The binder covers a largely helical surface on the alpha subunit of mitochondrial NAD-dependent isocitrate dehydrogenase, where exposed hydrophobic side chains sit among a few acidic ones, with loops on either side. The binder itself is a 69-residue miniprotein with three helices. All structures and effects on binding here are a model's predictions, plausible but not measured.

Target sequence: MAGPAWISKVSRLLGAFHNQKQVTRGFAGGVKTVTLIPGDGIGPEISAAVMKIFDAAKAPIQWEERNVTAIQGPGGKWMIPPEAKESMDKNKMGLKGPLKTPIAAGHPSMNLLLRKTFDLYANVRPCVSIEGYKTPYTDVNIVTIRENTEGEYSGIEHVIVDGVVQSIKLITEGASKRIAEFAFEYARNNHRSNVTAVHKANIMRMSDGLFLQKCREVAENCKDIKFNEMYLDTVCLNMVQDPSQFDVLVMPNLYGDILSDLCAGLIGGLGVTPSGNIGANGVAIFESVHGTAPDIAGKDMANPTALLLSAVMMLRHMGLFDHAAKIETACFATIKDGKSLTKDLGGNAKCSDFTEEICRRVKDLD

Starting binder: MSDREEFKRLMKKIMREFFGDTIEMLMDLKDVVLEFKGGSGEELYRKLSKLLKKHLKKFERERRERERR

Backbone model:
Amino acid sequence: MAGPAWISKVSRLLGAFHNQKQVTRGFAGGVKTVTLIPGDGIGPEISAAVMKIFDAAKAPIQWEERNVTAIQGPGGKWMIPPEAKESMDKNKMGLKGPLKTPIAAGHPSMNLLLRKTFDLYANVRPCVSIEGYKTPYTDVNIVTIRENTEGEYSGIEHVIVDGVVQSIKLITEGASKRIAEFAFEYARNNHRSNVTAVHKANIMRMSDGLFLQKCREVAENCKDIKFNEMYLDTVCLNMVQDPSQFDVLVMPNLYGDILSDLCAGLIGGLGVTPSGNIGANGVAIFESVHGTAPDIAGKDMANPTALLLSAVMMLRHMGLFDHAAKIETACFATIKDGKSLTKDLGGNAKCSDFTEEICRRVKDLD
Amino acid sequence: MSDREEFKRLMKKIMREFFGDTIEMLMDLKDVVLEFKGGSGEELYRKLSKLLKKHLKKFERERRERERR
């Protein structure tokens, strides 16, 4: 009954405007509030860069900054601060920089805490080769879609007897159907041609078999999109050999952990890889997935590309396609030109210089 | 044999002979690719082949130990 929340929310996203009054009305009366979680280390610097670029683009976005540093609630359970949860529940859209996990005993990772709080069941990474940024690969255009609530990372463990611990891989038909439906709708809405289900059902016959069964059932109702299945090991081999053969990949949690990072490596690393997390009830959090880089924090050296492209994903999710395209075009043109690149991108420019060049190109596209 | 072909040969050998337990190897493989900063594709394949040879030796040792029981 509950289809993908992302699809059911499309009617709230405004399409391209046909005249100036519609754009002005959307700006004045349709400004959308986004929960901004700058995070740690370089997080504030890259967040500031994104905010400046959005301002240059005149994107109808206002930012509500929140801290998600965990607190202990009733019974000693770790939770995010109520004001951050309220902000996300109200705004539905979040943009998040990198987070460090405190070293306190029993503290879950901050990313895991956020995933559980908002039921962020789908992690989406569109990995596209960027012209002007040299890697061994020049033709990557892959989207990984990771089921993010269960699998080997279910968190279900039991001490059976002294010295024996059982860990449970959990695959359910509900989660499998939900991620498969999301993958096919994503492919349709983003003009993709093929969905590949990644699995190890030759070994994990029942669990991965259930996952595949649900993917096949969904594929039967989506015949405008090609569908195939491939073993995880074969995907890794073929991807390193020739990534151009892959389009959209859907997989259980652990396999997505492997493949999303592999794909990021093919395009130059996490510093250029956007990411979005899709949750129940219309909540979505877009994020940079690189670390906090404490060694360069505050030195105007950060590469804001991953967070900026994640914000572009957010604009598309919200139906702000013209602003998304303008910012993306300016970002890619700046990287292609090669004159204002940060050290991470192979240049010597400051984060502020890279940001200003993108802002200049955005204004020129007006 | 090119570095690309050596990688392909090693990967296929591991997949045929040790087919059930490759997750750790695949995690290491994605880390090598993720951490690779510039350089040629041949250099990447050399690093990947070195990784696969290391895992192949580990798999063969573990198989022999099981067979001695």
């Amino acid at each position: 009954m509950a289809g993908p929340a992302w699809i059911s929310k499309v009617s709230r996203l405004l399409g391209a405007f046909h005249n100036q009054k519609q754009v002005t009305r959307g700006f004045a009366g349709g400004v959308k509030t986004v929960t901004l979680i700058p995070g740690d280390g370089i997080g504030p610097e890259i967040s500031a860069a994104v905010m400046k670029i959005f301002d240059a683009a005149k994107a109808p976005i206002q930012w509500e900054e929140r801290n998600v540093t965990a607190i202990q609630g009733p019974g000693g359970k770790w939770m995010i601060p109520p004001e951050a949860k309220e902000s996300m529940d109200k705004n539905k859209m979040g943009l998040k920089g990198p987070l460090k996990t405190p070293i306190a005993a029993g503290h879950p990772s901050m990313n895991l805490l956020l995933r559980k709080t908002f039921d962020l069941y789908a992690n989406v990474r569109p990995c596209v080769s960027i012209e002007g940024y040299k890697t061994p690969y020049t033709d990557v255009n892959i989207v990984t879609i990771r089921e993010n609530t269960e699998g080997e990372y279910s968190g279900i463990e039991h001490v059976i007897v002294d010295g024996v611990v059982q860990s449970i891989k959990l695959i359910t038909e509900g989660a499998s159907k939900r991620i498969a439906e999301f993958a096919f709708e994503y492919a349709r809405n983003n003009h993709r041609s093929n969905v590949t289900a990644v699995h190890k059902a030759n070994i994990m016959r029942m669990s991965d078999g259930l996952f595949l069964q649900k993917c096949r059932e969904v594929a039967e109702n989506c015949k405008d999109i090609k569908f195939n299945e491939m073993y995880l090991d074969t995907v890794c081999l073929n991807m390193v050999q020739d990534p151009s053969q892959f389009d959209v990949l859907v997989m259980p949690n652990l396999y997505g952990d492997i493949l999303s990072d592999l794909c990021a490596g093919l395009i130059g690393g996490l510093g250029v890889t956007p990411s979005g997390n899709i949750g129940a009830n219309g909540v979505a959090i877009f994020e940079s997935v690189h670390g906090t880089a404490p060694d360069i924090a505050g030195k105007d050296m950060a590469n804001p590309t991953a967070l900026l492209l994640s914000a572009v994903m957010m604009l598309r999710h919200m139906g702000l396609f013209d602003h998304a395209a303008k910012i993306e075009t300016a970002c890619f043109a700046t990287i292609k030109d090669g004159k204002s690149l940060t050290k991470d991108l192979g240049g010597n420019a400051k984060c502020s210089d890279f940001t200003e060049e993108i802002c200049r190109r955005v204004k020129d596209l007006d | 044999m090119s570095d690309r072909e050596e990688f392909k040969r090693l990967m296929k050998k591991i997949m045929r002979e040790f087919f059930g337990d490759t997750i750790e190897m695949l995690m290491d493989l994605k880390d090598v690719v993720l951490e690779f900063k510039g350089g040629s594709g041949e250099e990447l394949y050399r690093k990947l082949s070195k990784l696969l040879k290391k895992h192949l030796k580990k798999f063969e040792r573990e198989r022999r130990e099981r067979e001695r029981r």

Each step mutates the template, meaning the best design so far.

## Step 1: L26Y and L34R

Basically, L26Y with L34R pushes predicted binding far downward. Both leucines are on binder helix 2, where Leu26 rests against target Leu232, Asp233 and Cys236, and Leu34 against Asp261, Ala264, Gly265 and Leu270. The variant cannot be placed reliably. A bulky phenol and a charged side chain could each disturb this packing, so neither can be singled out. The starting design stays as the template.

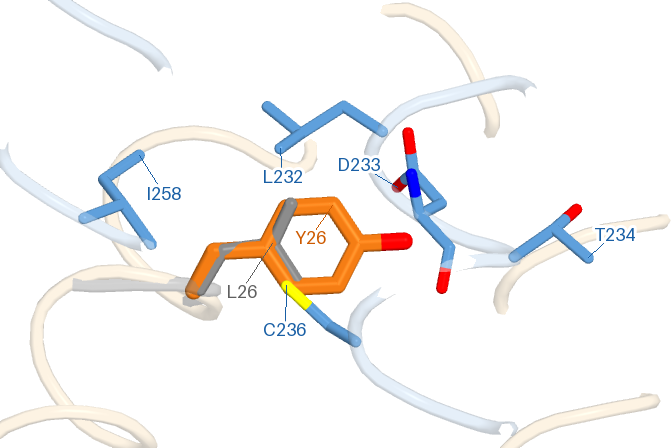
L26Y laid onto the template's pose, with the old side chain gray, the new one orange, and target Leu232, Asp233, Thr234, Cys236 and Ile258 blue. Throughout, dashed lines are the polar contacts of just the one model drawn; the description keeps to bonds found in a majority of the models.

## Step 2: M27Y

Following M27Y, predicted binding is sharply reduced. Binder Met27, on helix 2, lies against target Ile258, while the tyrosine variant yields no trustworthy complex. A rigid ring may fit poorly where a flexible chain can adapt, so Met27 stays.

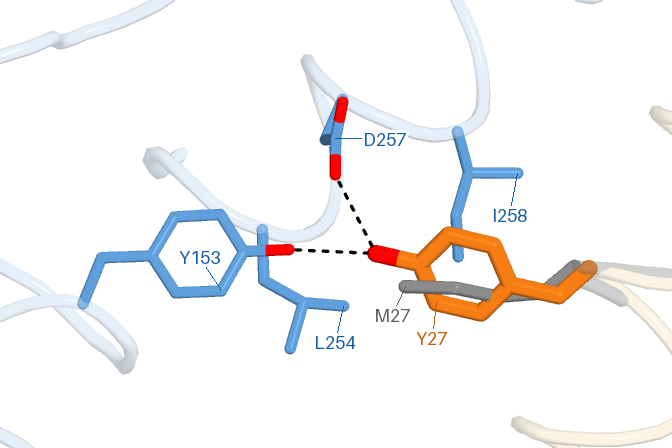
M27Y with target Tyr153, Leu254, Asp257 and Ile258.

## Step 3: L29M

Applied to the template, L29M strongly favors modelled binding. On binder helix 2, Leu29 contacts target Leu262, whereas Met29 reaches Cys236 and Val240. The longer, unbranched side chain probably settles better into this hydrophobic patch. Elsewhere, the backbone of binder Phe19 gains a hydrogen bond to target Lys200. L29M is carried forward.

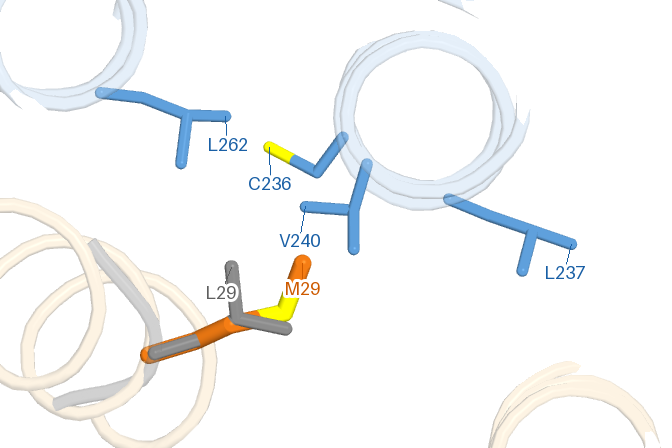
L29M with target Cys236, Leu237, Val240 and Leu262.

## Step 4: K8V

With K8V, the computed association seems to improve. Both the old lysine and the new valine, on binder helix 1, lean on target Gln241, and binder Leu48 picks up a contact with target Val240. A compact, uncharged side chain may let the helices seat better, though the unchanged local contact explains little. K8V joins the template.

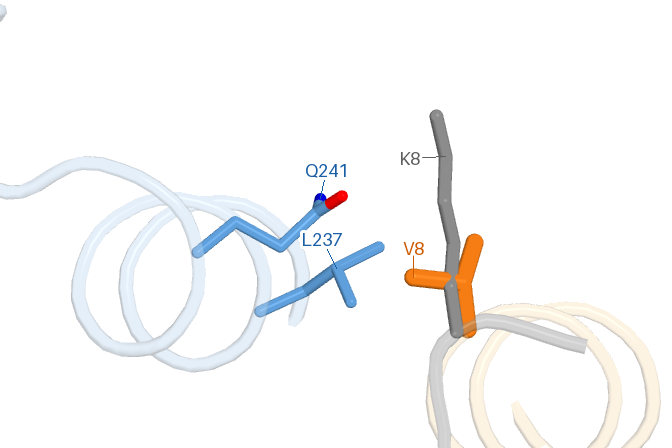
K8V with target Leu237 and Gln241.

## Step 5: R4D and K12W

Together, R4D and K12W send predicted binding steeply downward. On binder helix 1, Arg4 only grazes target Gln241, while Lys12 lies against Leu237. No dependable pose emerges for the variant. The charge reversal, the large indole or both could be responsible, and neither mutation is kept.

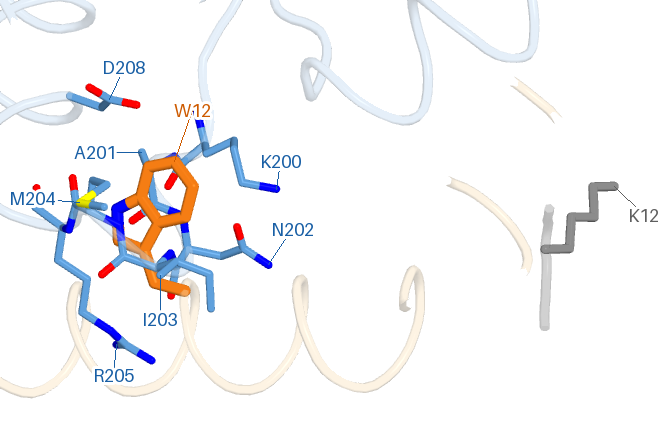
K12W laid onto the template's pose, with target Lys200 through Arg205 and Asp208.

## Step 6: M29I

After M29I, modelled binding is greatly reduced. Binder Met29 engages target Cys236 and Val240, but isoleucine merely brushes Val240. The hydrogen bond from binder Phe19 to target Lys200 and the contact of binder Leu48 with Val240 both disappear, although binder Leu44 gains a contact with target Pro136. Since methionine beats both leucine and isoleucine, reach and shape seem to matter beyond hydrophobicity. Met29 stays.

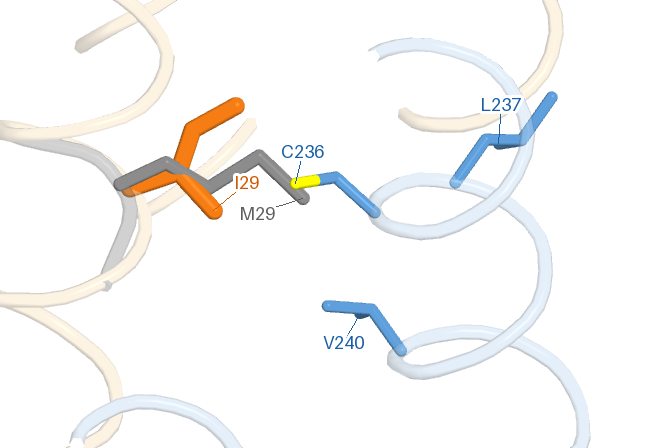
M29I with target Cys236, Leu237 and Val240.

## Step 7: M11W and S40L

Applied to the template, M11W with S40L is predicted to disfavor binding heavily. Binder Met11, on helix 1, sits against target Leu237, while Ser40, in the loop before helix 3, has no lasting target contact. The variant has no reliable placement. Crowding by tryptophan is plausible, but leucine could also distort the loop. Both mutations are dropped.

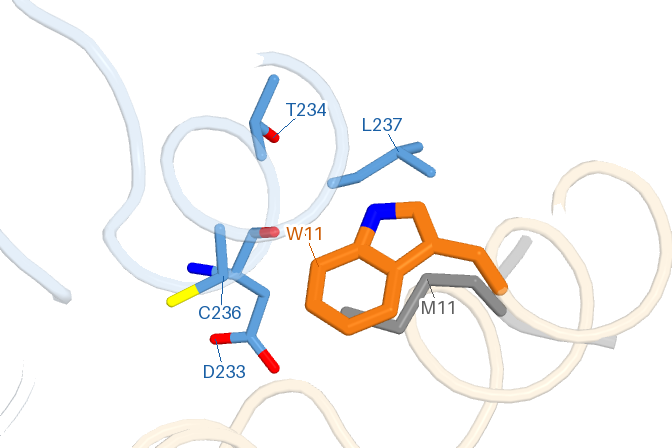
M11W laid onto the template's pose, with target Asp233, Thr234, Cys236 and Leu237.

## Step 8: M27G

With M27G, the predicted association seems to hold. Glycine keeps only a trace of methionine's contact with target Ile258, and binder Ile23 and Leu26 lose touch with target Leu254 and Ile258, respectively. Set beside step 2, this suggests that position 27 tolerates losing its side chain much better than gaining a ring. With no clear gain, the template keeps Met27.

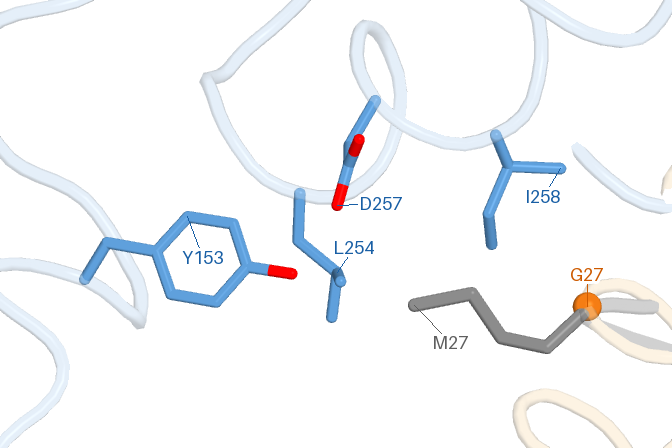
M27G with target Tyr153, Leu254, Asp257 and Ile258.

## Step 9: L48A

Basically, L48A drives expected binding far downward. Binder Leu48, on helix 3, touches target Val240, and the alanine variant cannot be positioned with confidence. A methyl group is probably too short to preserve that packing, and it may also loosen the binder's own helical bundle. Leu48 is retained.

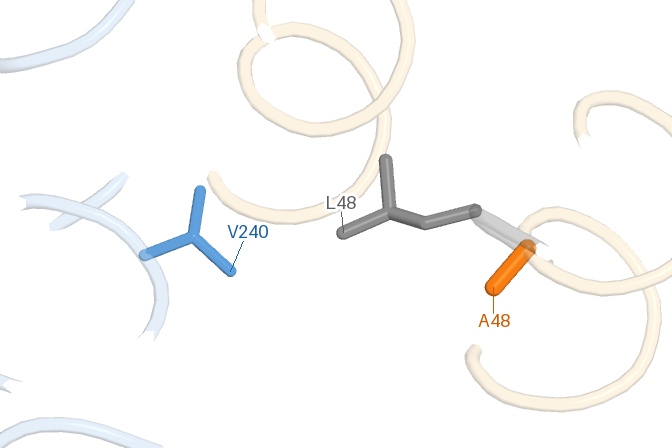
L48A laid onto the template's pose, with target Val240.

## Step 10: G39V

Following G39V, computed binding is much weaker. Gly39, in the binder loop between helices 2 and 3, skims target Pro136, while Val39 rests on Lys134. Farther away, binder Phe19 and Thr22 lose their hydrogen bonds to target Lys200 and Asp233, and binder Ile23 comes off Lys200. The loop may need glycine's backbone freedom for the rest of the binder to sit properly. Gly39 stays.

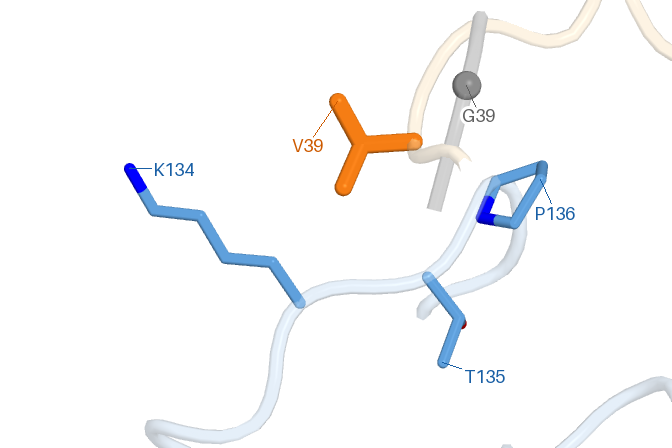
G39V with target Lys134, Thr135 and Pro136.

## Step 11: M11K

Made on the template, M11K strongly disfavors predicted binding. Binder Met11 covers target Leu237, but lysine finds no stable partner and the binder shifts. Binder Lys12 and Met15 lose their contacts with target Leu237 and Asp233, and the hydrogen bond from binder Phe19 to target Lys200 breaks. A charge is probably unwelcome at this hydrophobic spot, so Met11 remains.

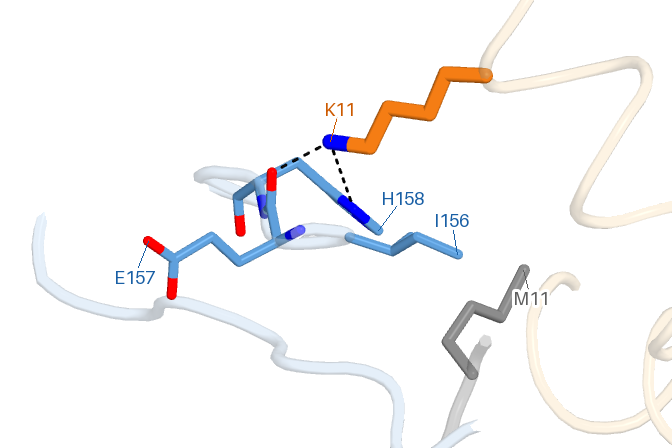
M11K with the old binder laid onto the new pose, showing target Ile156, Glu157 and His158.

## Step 12: K30H

With K30H, the modelled association seems to deteriorate severely. Binder Lys30, on helix 2, lies along target Ile258, Asp261 and Leu262 and forms a salt bridge with Asp261. The variant gives no convincing pose. Histidine is shorter and mostly neutral, so it likely replaces neither lysine's reach nor its charge. Lys30 is kept.

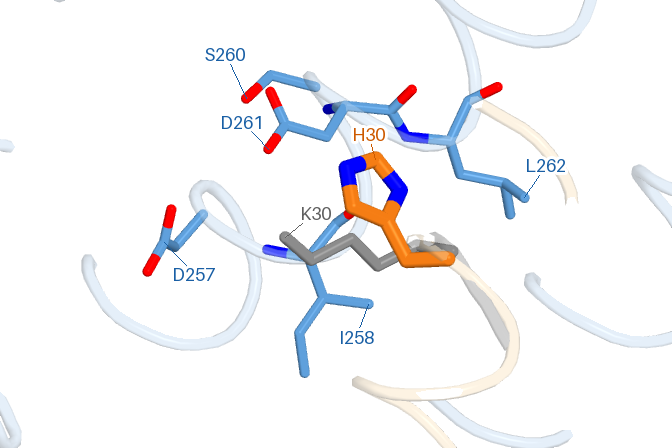
K30H laid onto the template's pose, with target Asp257, Ile258, Ser260, Asp261 and Leu262.

## Step 13: M27Y and G38W

In combination, M27Y and G38W push predicted binding sharply downward. Binder Tyr27 keeps methionine's contact with target Ile258, presses against Asp257, and hydrogen bonds to Tyr153 and Asp257. In the binder loop, Gly38 hardly reaches target Lys134, whereas Trp38 meets Tyr133, Lys134 and Gly346.

However, target Lys200 loses its hydrogen bond with binder Phe19 and its packing with Ile23, and target Val240 loses binder Leu48. The added bulk seems to buy local contacts at the expense of more useful ones. The template is unchanged.

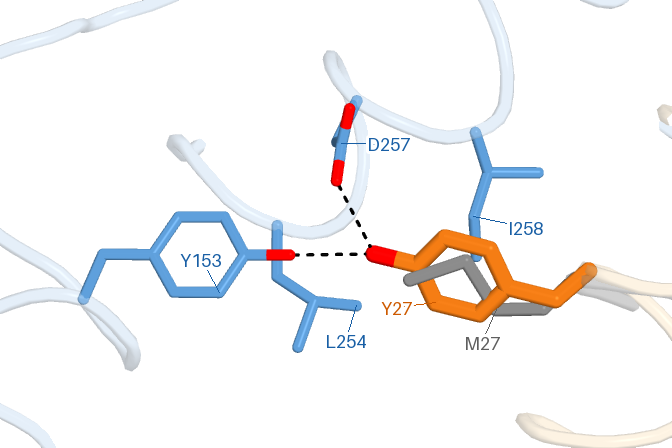
M27Y in the double mutant, with target Tyr153, Leu254, Asp257 and Ile258.

## Step 14: F19P and G41R

Following F19P and G41R, predicted binding is enhanced. Phe19, in the loop after binder helix 1, touches target Asn202, Ile203, Tyr231 and Asp233. Pro19 retains only Ile203 among these packing partners, but keeps the backbone hydrogen bond to Lys200 and adds one to Tyr231.

At the start of binder helix 3, Gly41 scarcely meets target Pro136. Arg41 lies against Pro136 and Tyr137 and hydrogen bonds to the backbones of Pro136 and Gln241. Binder Arg4 also gains a hydrogen bond to Gln241. Proline may stiffen its loop while arginine anchors another edge of the site, but their contributions cannot be separated. Both are carried forward.

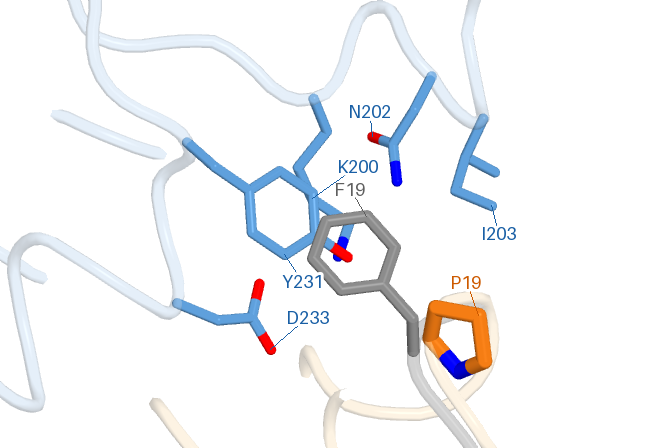
F19P with target Lys200, Asn202, Ile203, Tyr231 and Asp233.

## What this target wants

The best design carries K8V, F19P, L29M and G41R. Its interface is modelled with confidence, and it is predicted to bind far better than the start.

Final binder: MSDREEFVRLMKKIMREFPGDTIEMLMDMKDVVLEFKGGSREELYRKLSKLLKKHLKKFERERRERERR

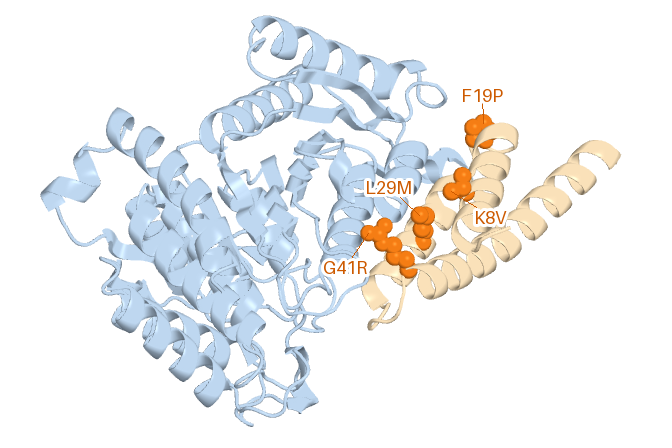
The final complex, with the target pale blue, the binder pale orange, and side chains that differ from the start as orange spheres.

The predictions favor a hydrophobic face on binder helix 2, built from Leu26, Met29, Val33 and Leu34. The clearest preference is for long, unbranched methionine at 29, reaching target Cys236 and Val240. Beside it, position 30 appears to need a long, positive side chain for target Asp261. The other binder helices extend this face, with Met11 on target Leu237 and Leu48 on target Val240.

Around the edges, the predictions favor valine over lysine at binder position 8, glycine over valine at 39, and the pairing of Pro19 with Arg41. The backbone hydrogen bond from position 19 to target Lys200 is also present in every improved design.

They argue against a charge at 11, branched side chains at 29, histidine at 30, truncation at 48, and tyrosine at 27, where even glycine is tolerated. Bulky replacements at 11, 12, 26, 34 and 38 are suspect too, though each appears only alongside another mutation. Extra contacts seem to help only when the rest of the interface stays seated.